A phenylalanine on a strand of the target, a (2Fe-2S) ferredoxin, offers its aromatic ring to a helical minibinder of 73 residues. All structures and outcomes here are computed predictions rather than measurements, and real binding may differ.

Target sequence: MSYFKHHLFFCCNQRDNGRDCNSRGASTMFAWTKERVAELELNGPGAVRVSKAGCLGRCEIGPALVVYPEAVWYSFANQSDIEDIIQQHLIGGRVVERLRR

Starting binder: SRNEREYDRLAGDPAALKEFVAQLSEDDLMEVLEHTVMAIIRYMRRGEMDSKLYEIHLRVLDIVEAEAEALAQ

A model of the two together, with the target as the first chain:
């Protein structure tokens, strides 16, 4: 029983050791995604939530995010990738296989 | 860590938790944020989304995220 339909967790470690997700723009994409989800009115109880997280243990694929409850991991390079995740997965219910890791 | 233990002690008391979080340095606040997120994820991974405890941690996340955003301004 998940309180949200989709809860996204961005791996945003602020430590600059060259292996954290933040060094690859995760924090910037987190902020953009949170704003974009709000613009689309997808946010709120029972809908989509976007959270910043620290290291989630998969920085090797970074920048990374994971979607729960489905436990789907994505890597992304840009806003277009995130838009695909929003439109296809969060709205359309389909995993974006080219980004899935 | 000491911050994670305080978090666990205060998780059921939002007012006390808010006071605790408000005192933290930016680094300590990020540690607490990470702890909160990992707790939520552990509930979801285990299928132990017992509505009360999962909800409590989500409310804690609201508090912690608000403080983290305020520091980033």
């Amino acid at each position: 029983m998940s309180y949200f339909k989709h809860h996204l967790f961005f791996c945003c470690n602020q430590r600059d050791n060259g292996r954290d997700c933040n060094s690859r723009g995760a924090s910037t994409m987190f902020a953009w995604t949170k704003e974009r989800v709000a613009e689309l009115e997808l946010n709120g109880p029972g809908a989509v939530r976007v959270s910043k997280a620290g290291c989630l243990g998969r920085c090797e694929i970074g920048p990374a995010l994971v979607v729960y409850p489905e436990a789907v991991w994505y890597s992304f390079a840009n806003q277009s990738d995130i838009e695909d995740i929003i439109q296809q997965h969060l709205i359309g219910g389909r995993v974006v296989e080219r980004l899935r890791r | 860590s000491r911050n994670e233990r305080e978090y666990d002690r205060l998780a059921g008391d939002p007012a006390a938790l808010k006071e605790f979080v408000a005192q933290l340095s930016e680094d300590d606040l990020m540690e607490v944020l990470e702890h909160t997120v990992m707790a939520i994820i552990r509930y979801m991974r285990r299928g132990e989304m017992d509505s009360k405890l999962y909800e409590i941690h989500l409310r804690v996340l609201d508090i912690v995220e608000a403080e983290a955003e305020a520091l980033a301004q």

Every swap is made in the binder. Each mutant is built on and compared with the reference, the best design so far, which is initially the starting binder.

## Mutant 1: position 41

Binder Ile41 rests against target Phe9 and Tyr68. Would Ile41 to Trp help or hurt the predicted interaction?

Result: Neither, really. The indole adds target Leu56 and Trp73 to those contacts, but binder Arg45 and Glu65 lose hydrogen bonds. The gains and losses may cancel, and Ile41 stays.

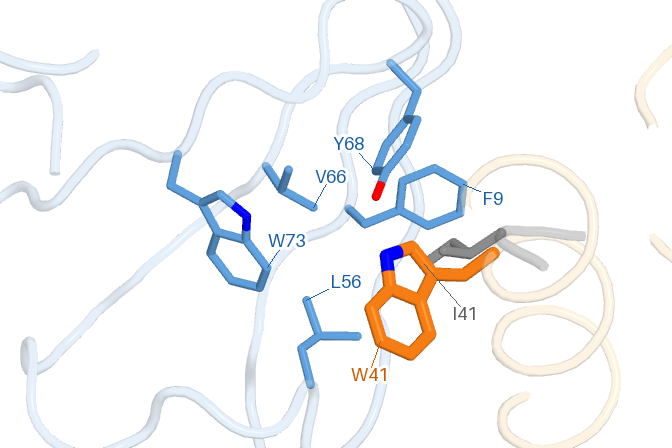
Ile41 to Trp, with the old side chain gray, the new one orange, and target residues including Phe9, Leu56, Tyr68 and Trp73 blue. Only one of the repeated predictions is pictured each time, with dashes for its possible hydrogen bonds; a bond that most other predictions lack is treated as absent in the text.

## Mutant 2: position 45

Binder Arg45 lies against target Tyr68 and hydrogen-bonds to it. Is the Arg45 to Asp mutant predicted to out-bind the reference?

Result: No, it ties, and Arg45 stays. Asp makes the same contacts, suggesting that the sign of the charge matters little here.

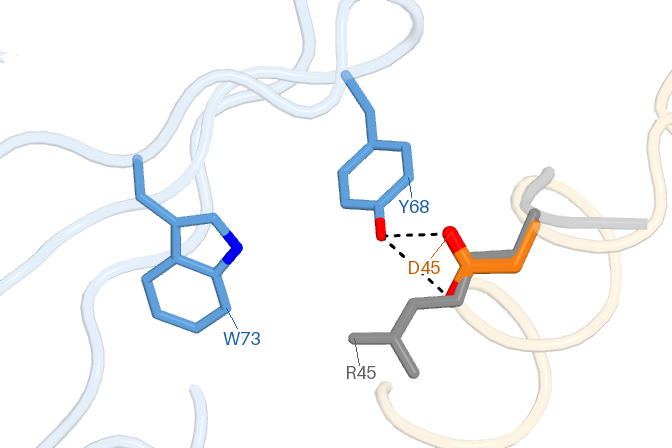
Arg45 to Asp beside target Tyr68 and Trp73.

## Mutant 3: positions 41 and 55

Binder Ile41 meets target Phe9 and Tyr68, while Glu55 touches target Tyr3. What do Ile41 to Thr and Glu55 to Leu do to predicted affinity?

Result: They lower it. Both new residues keep the same partners. The smaller, polar Thr may cover the rings less well, but neither swap is tested alone.

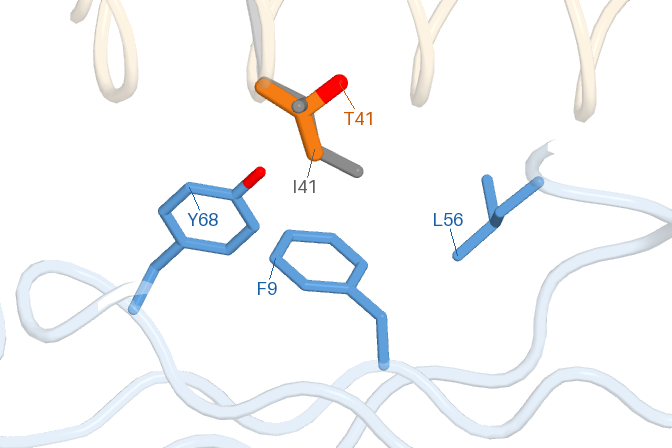
Ile41 to Thr near target Phe9, Leu56 and Tyr68.

## Mutant 4: positions 51 and 54

Consider Ser51 to Leu with Tyr54 to Ser. Binder Ser51, in a loop, has no steady partner, and Tyr54 grazes target Ser2 and Tyr3. Does the pair raise, lower or preserve modelled binding?

Result: Lowers it. Leu51 brushes target Met1 and Ser54 hydrogen-bonds to target Tyr3, while binder Met49 leaves target Ser2. Losing the ring may outweigh the new bond, though either swap could be responsible.

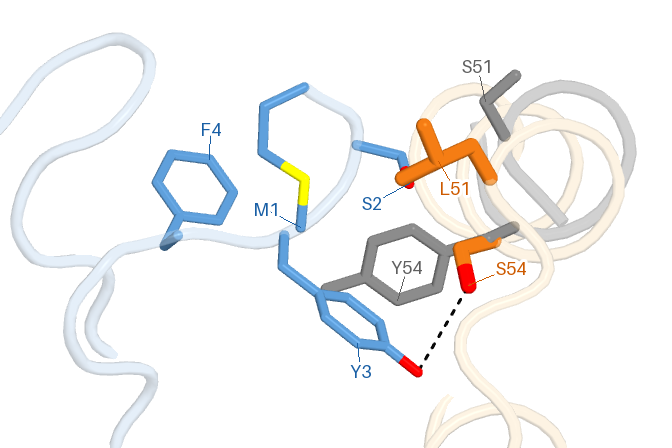
Ser51 to Leu and Tyr54 to Ser by target Met1, Ser2, Tyr3 and Phe4.

## Mutant 5: position 37

Binder Val37 nestles against target Phe9 and Ala53. Is predicted binding weaker or stronger with Val37 to Trp?

Result: Much weaker. Trp contacts target Ala53, Gly54 and Leu56 but gives up Phe9, and binder Glu34 loses target Gly54. The indole is probably too bulky for valine's place.

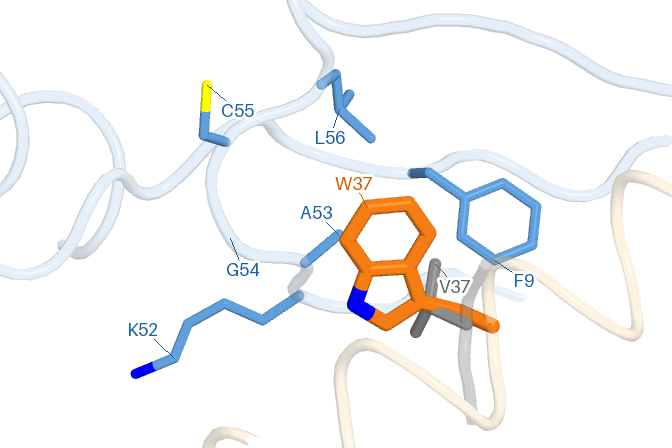
Val37 to Trp among target Phe9, Ala53, Gly54 and Leu56.

## Mutant 6: positions 45 and 65

Binder Arg45 hydrogen-bonds to target Tyr68, while Glu65 forms a salt bridge with target Arg49 and a hydrogen bond with target Ser51. Would Arg45 to Met plus Glu65 to Leu help or hurt the modelled interaction?

Result: Hurt, badly. The binder can no longer be placed reliably on the target. Since position 45 tolerates Asp, losing the Glu65 carboxylate is the likelier cause, though the swaps are not separated.

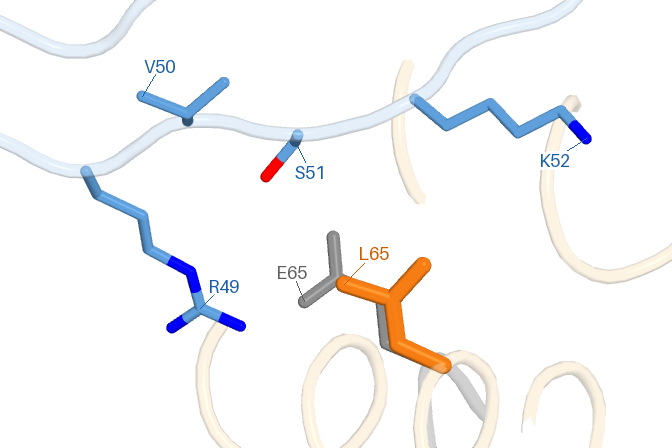
Glu65 to Leu, overlaid on the reference pose, near target Arg49 and Ser51.

## Mutant 7: position 44

Binder Met44 lies against target Phe9 and Tyr68. Can the Met44 to Tyr mutant be expected to out-bind the reference?

Result: Yes, by a wide margin, and it becomes the reference. Tyr keeps both contacts, reaches target Pro69 and His7, and hydrogen-bonds to the histidine. A less flexible side chain that extends the packing toward Pro69 may explain the gain.

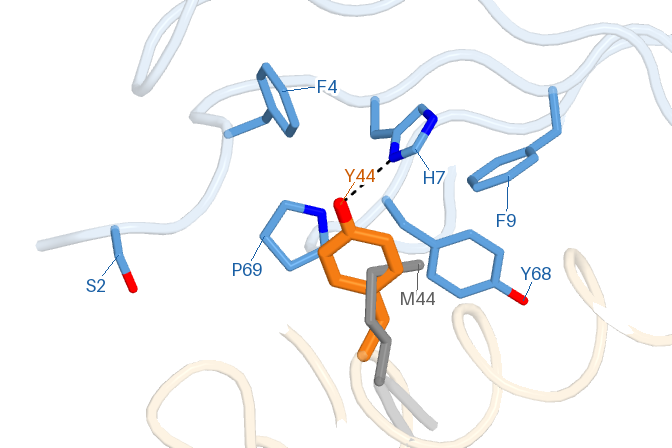
Met44 to Tyr among target His7, Phe9, Tyr68 and Pro69.

## Mutant 8: position 43

Binder Tyr43 makes no lasting contact with the target. What does Tyr43 to Leu do to computed affinity?

Result: Leaves it about unchanged, and the swap is set aside. Leu finds no partner either, which probably explains the tie.

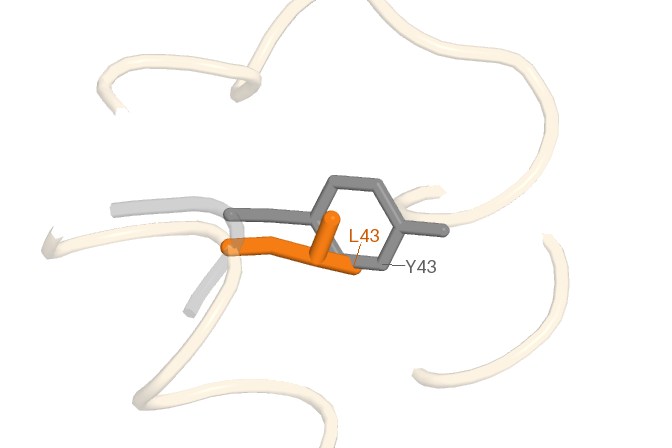
Tyr43 to Leu, with no target residue close enough to draw.

## Mutant 9: positions 65 and 69

Consider Glu65 to Arg with Glu69 to Asp. Binder Glu65 pairs with target Arg49 and Ser51, and Glu69 forms a salt bridge with target Lys34. Do the swaps raise, lower or preserve predicted binding?

Result: They lower it sharply. Both salt bridges vanish, Arg65 only skims target Lys52, and binder Leu61 leaves target Arg49. Arg65 is plausibly repelled by this positive patch, and Asp69 may be too short to reach it.

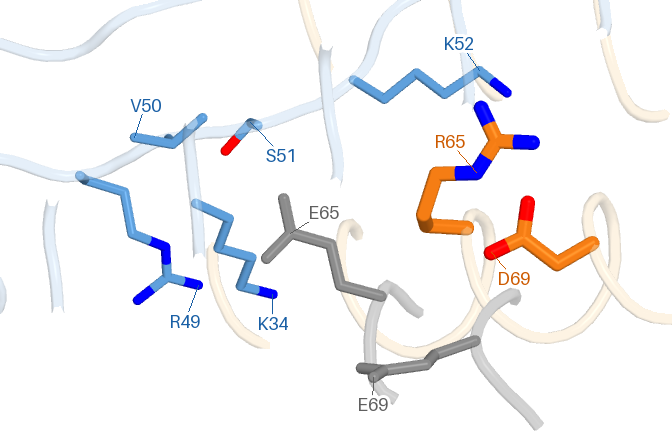
Glu65 to Arg and Glu69 to Asp near target Lys34, Arg49, Ser51 and Lys52.

## Mutant 10: position 44

Binder Tyr44 touches target His7, Phe9, Tyr68 and Pro69. Is modelled binding weaker or stronger with Tyr44 to Arg?

Result: Far weaker. No dependable bound arrangement emerges. This largely aromatic patch probably cannot compensate for burying a charge.

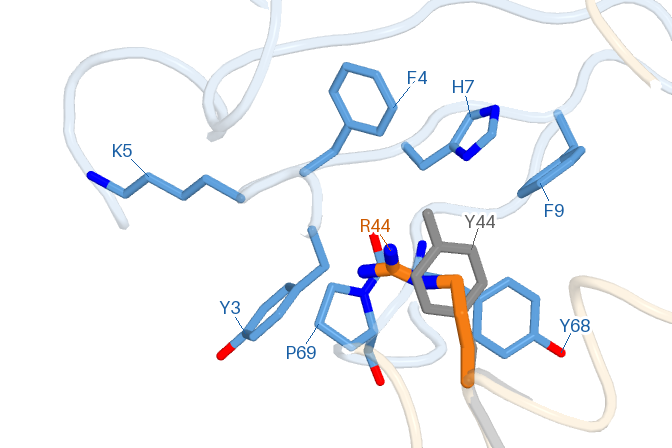
Tyr44 to Arg, overlaid on the reference pose, among target His7, Phe9, Tyr68 and Pro69.

## Mutant 11: position 58

Binder Leu58 leans on target Phe4. Would Leu58 to Gln help or hurt the predicted interaction?

Result: Hurt. Gln touches target Tyr3 and Phe4 and hydrogen-bonds to target His7 and Arg49, while the binder's loop contacts shift. An amide must shed water to make such bonds, so they may not repay the loss of a nonpolar side chain.

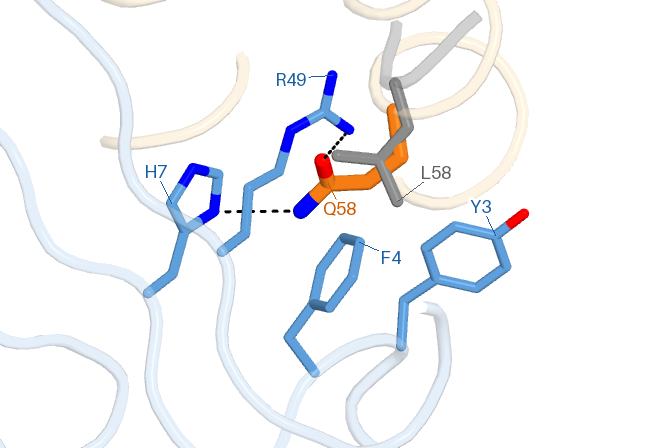
Leu58 to Gln beside target Tyr3, Phe4, His7 and Arg49.

## Mutant 12: position 34

In the current reference, binder Glu34 only brushes target Cys55. Is the Glu34 to Thr mutant predicted to out-bind it?

Result: Yes, and it becomes the reference. Thr settles against target Ala53 and Gly54 and hydrogen-bonds to the Gly54 backbone. Binder Met30 and Leu33 also gain target Ala53 and Lys52, respectively. A short side chain probably lets the helix lie closer.

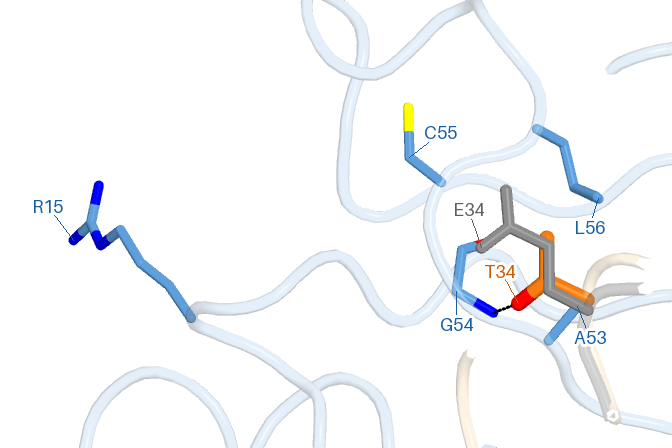
Glu34 to Thr by target Ala53, Gly54 and Cys55.

## Mutant 13: positions 43 and 60

Neither Tyr43 nor Val60 of the binder consistently touches the target. What do Tyr43 to Leu and Val60 to Ala do to predicted affinity?

Result: They raise it, and both enter the reference. Neither new residue gains a partner, so contacts do not explain this. The earlier tie for Leu43 points toward Ala60 or the combination, but that test used a different reference.

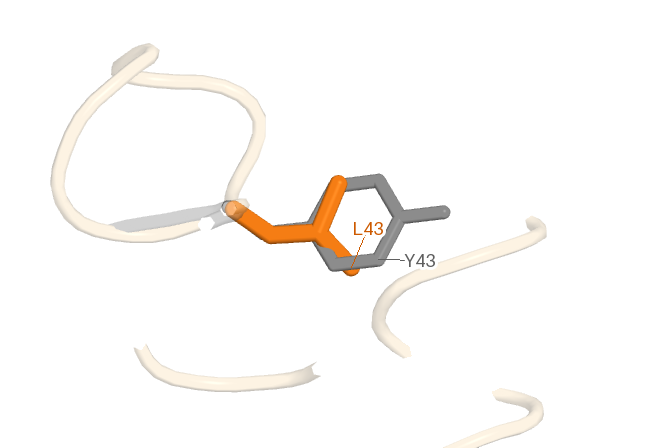
Tyr43 to Leu, with no target residue within drawing range.

## Mutant 14: position 40

Consider Ile40 to Lys, where the binder's isoleucine grazes target Phe9. Does it raise, lower or preserve computed binding?

Result: Lowers it. Lys just reaches target His7, and binder Met49 loses target Pro69. A charge may be unwelcome at the edge of the aromatic patch.

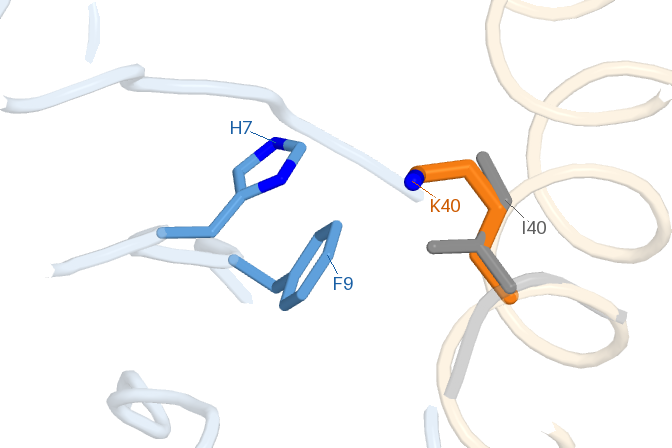
Ile40 to Lys near target His7 and Phe9.

## Mutant 15: position 61

Binder Leu61 lies along target Arg49. Is predicted binding weaker or stronger with Leu61 to Ala?

Result: Neither, and Leu61 stays. Ala scarcely reaches the arginine, so this packing seems to contribute little.

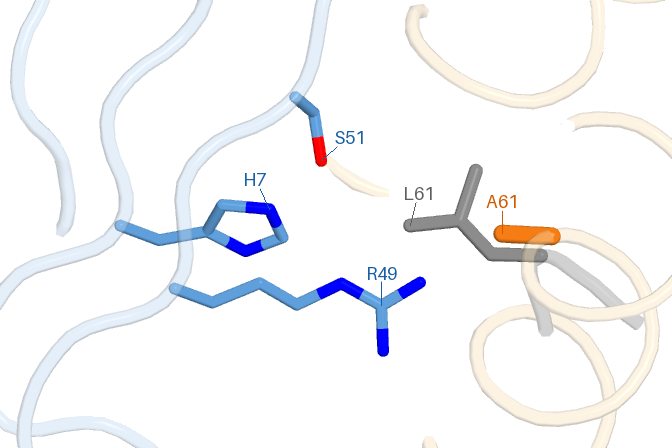
Leu61 to Ala beside target His7, Arg49 and Ser51.

## Mutant 16: positions 54 and 61

Binder Tyr54 now rests on target Tyr3, and Leu61 on target Arg49. Would Tyr54 to Glu plus Leu61 to Gln help or hurt the modelled interaction?

Result: Hurt, greatly. The prediction settles on no trustworthy complex. Making both packing residues more polar may remove too much hydrophobic surface, but their shares are unknown.

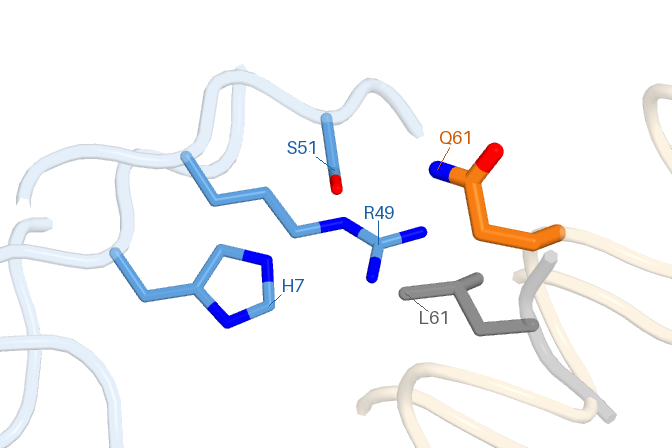
Leu61 to Gln, overlaid on the reference pose, near target His7, Arg49 and Ser51.

## Mutant 17: positions 43 and 55

Binder Leu43 and Glu55 have no steady target partners in this reference. Can a mutant with Leu43 to Ala and Glu55 to Asn be expected to out-bind it?

Result: No, it ties, and neither swap is kept. Ala43 stays clear and Asn55 only skims target Ser2, suggesting that both positions are peripheral.

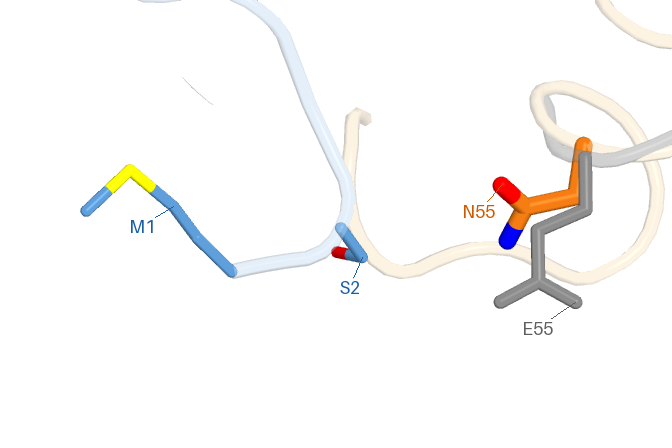
Glu55 to Asn near target Met1 and Ser2.

## Mutant 18: position 44

Binder Tyr44 hydrogen-bonds to target His7 and also touches target Phe9, Tyr68 and Pro69. What does Tyr44 to Ile do to predicted affinity?

Result: Leaves it about unchanged, and Tyr44 stays. Ile keeps only target Tyr68 and Pro69. The hydrogen bond therefore looks dispensable here, and nonpolar packing on those residues may be what counts.

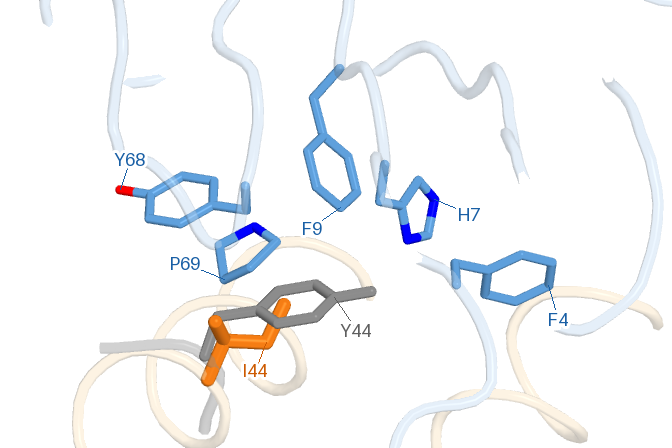
Tyr44 to Ile among target His7, Phe9, Tyr68 and Pro69.

## Mutant 19: positions 37 and 61

Consider Val37 to Gln with Leu61 to Gln. Binder Val37 meets target Phe9 and Ala53, and Leu61 meets target Arg49. Does the pair raise, lower or preserve modelled binding?

Result: Lowers it. Gln37 keeps its partners and hydrogen-bonds to the backbone of target Lys52, and Gln61 bonds to target Arg49 and Ser51, but binder Leu33 loses target Lys52. Burying either amide may cost more than its bonds return.

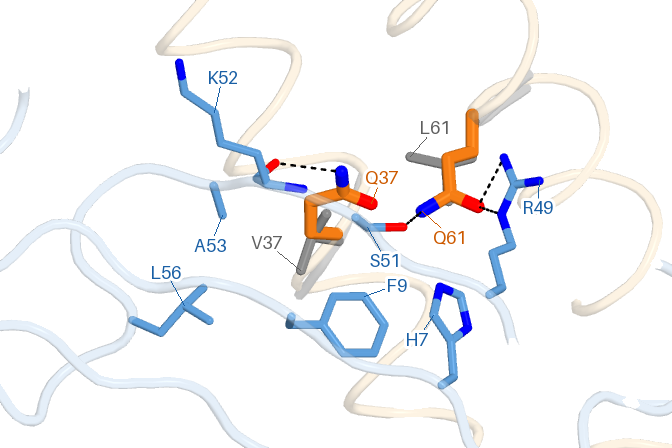
Val37 to Gln and Leu61 to Gln near target Phe9, Arg49, Ser51, Lys52 and Ala53.

## What the target favors

The best design is mutant 13, which carries Glu34 to Thr, Tyr43 to Leu, Met44 to Tyr and Val60 to Ala. It is predicted to bind far better than the starting binder.

Final sequence: SRNEREYDRLAGDPAALKEFVAQLSEDDLMEVLTHTVMAIIRLYRRGEMDSKLYEIHLRALDIVEAEAEALAQ

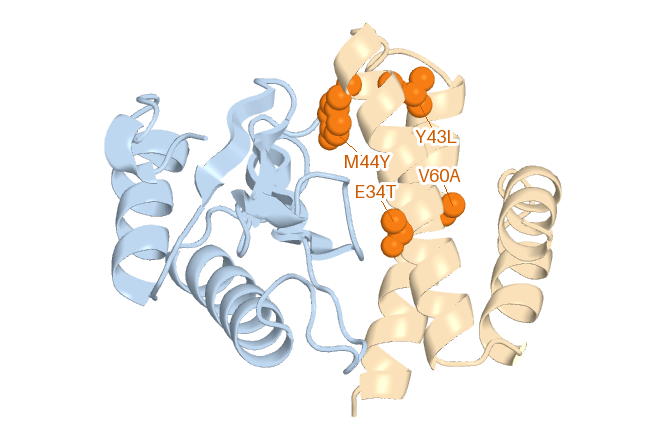
The whole final complex, with the target pale blue, the binder pale orange, and side chains that differ from the start as orange spheres.

The predictions favor a hydrophobic helix face over target Phe9, Tyr68 and Pro69. On the binder, that means compact Val at 37, Ile or Trp at 41, and Tyr or Ile at 44, with a short Thr at 34 to meet the backbone of target Gly54. On the next helix, they favor Leu58 against target Phe4 and, judging from paired swaps, Tyr54 against target Tyr3 and Glu65 opposite target Arg49. Binder Asp62 also bridges to that arginine but is never varied.

Binder positions 43, 45 and 55 appear to allow some variety, and 61 accepts Ala. The predictions disfavor a bulky ring at 37, positive charge at 40 or 44, and removal of the acids facing the target's basic patch. They also disfavor trading nonpolar packing residues for glutamine, even when it brings new hydrogen bonds.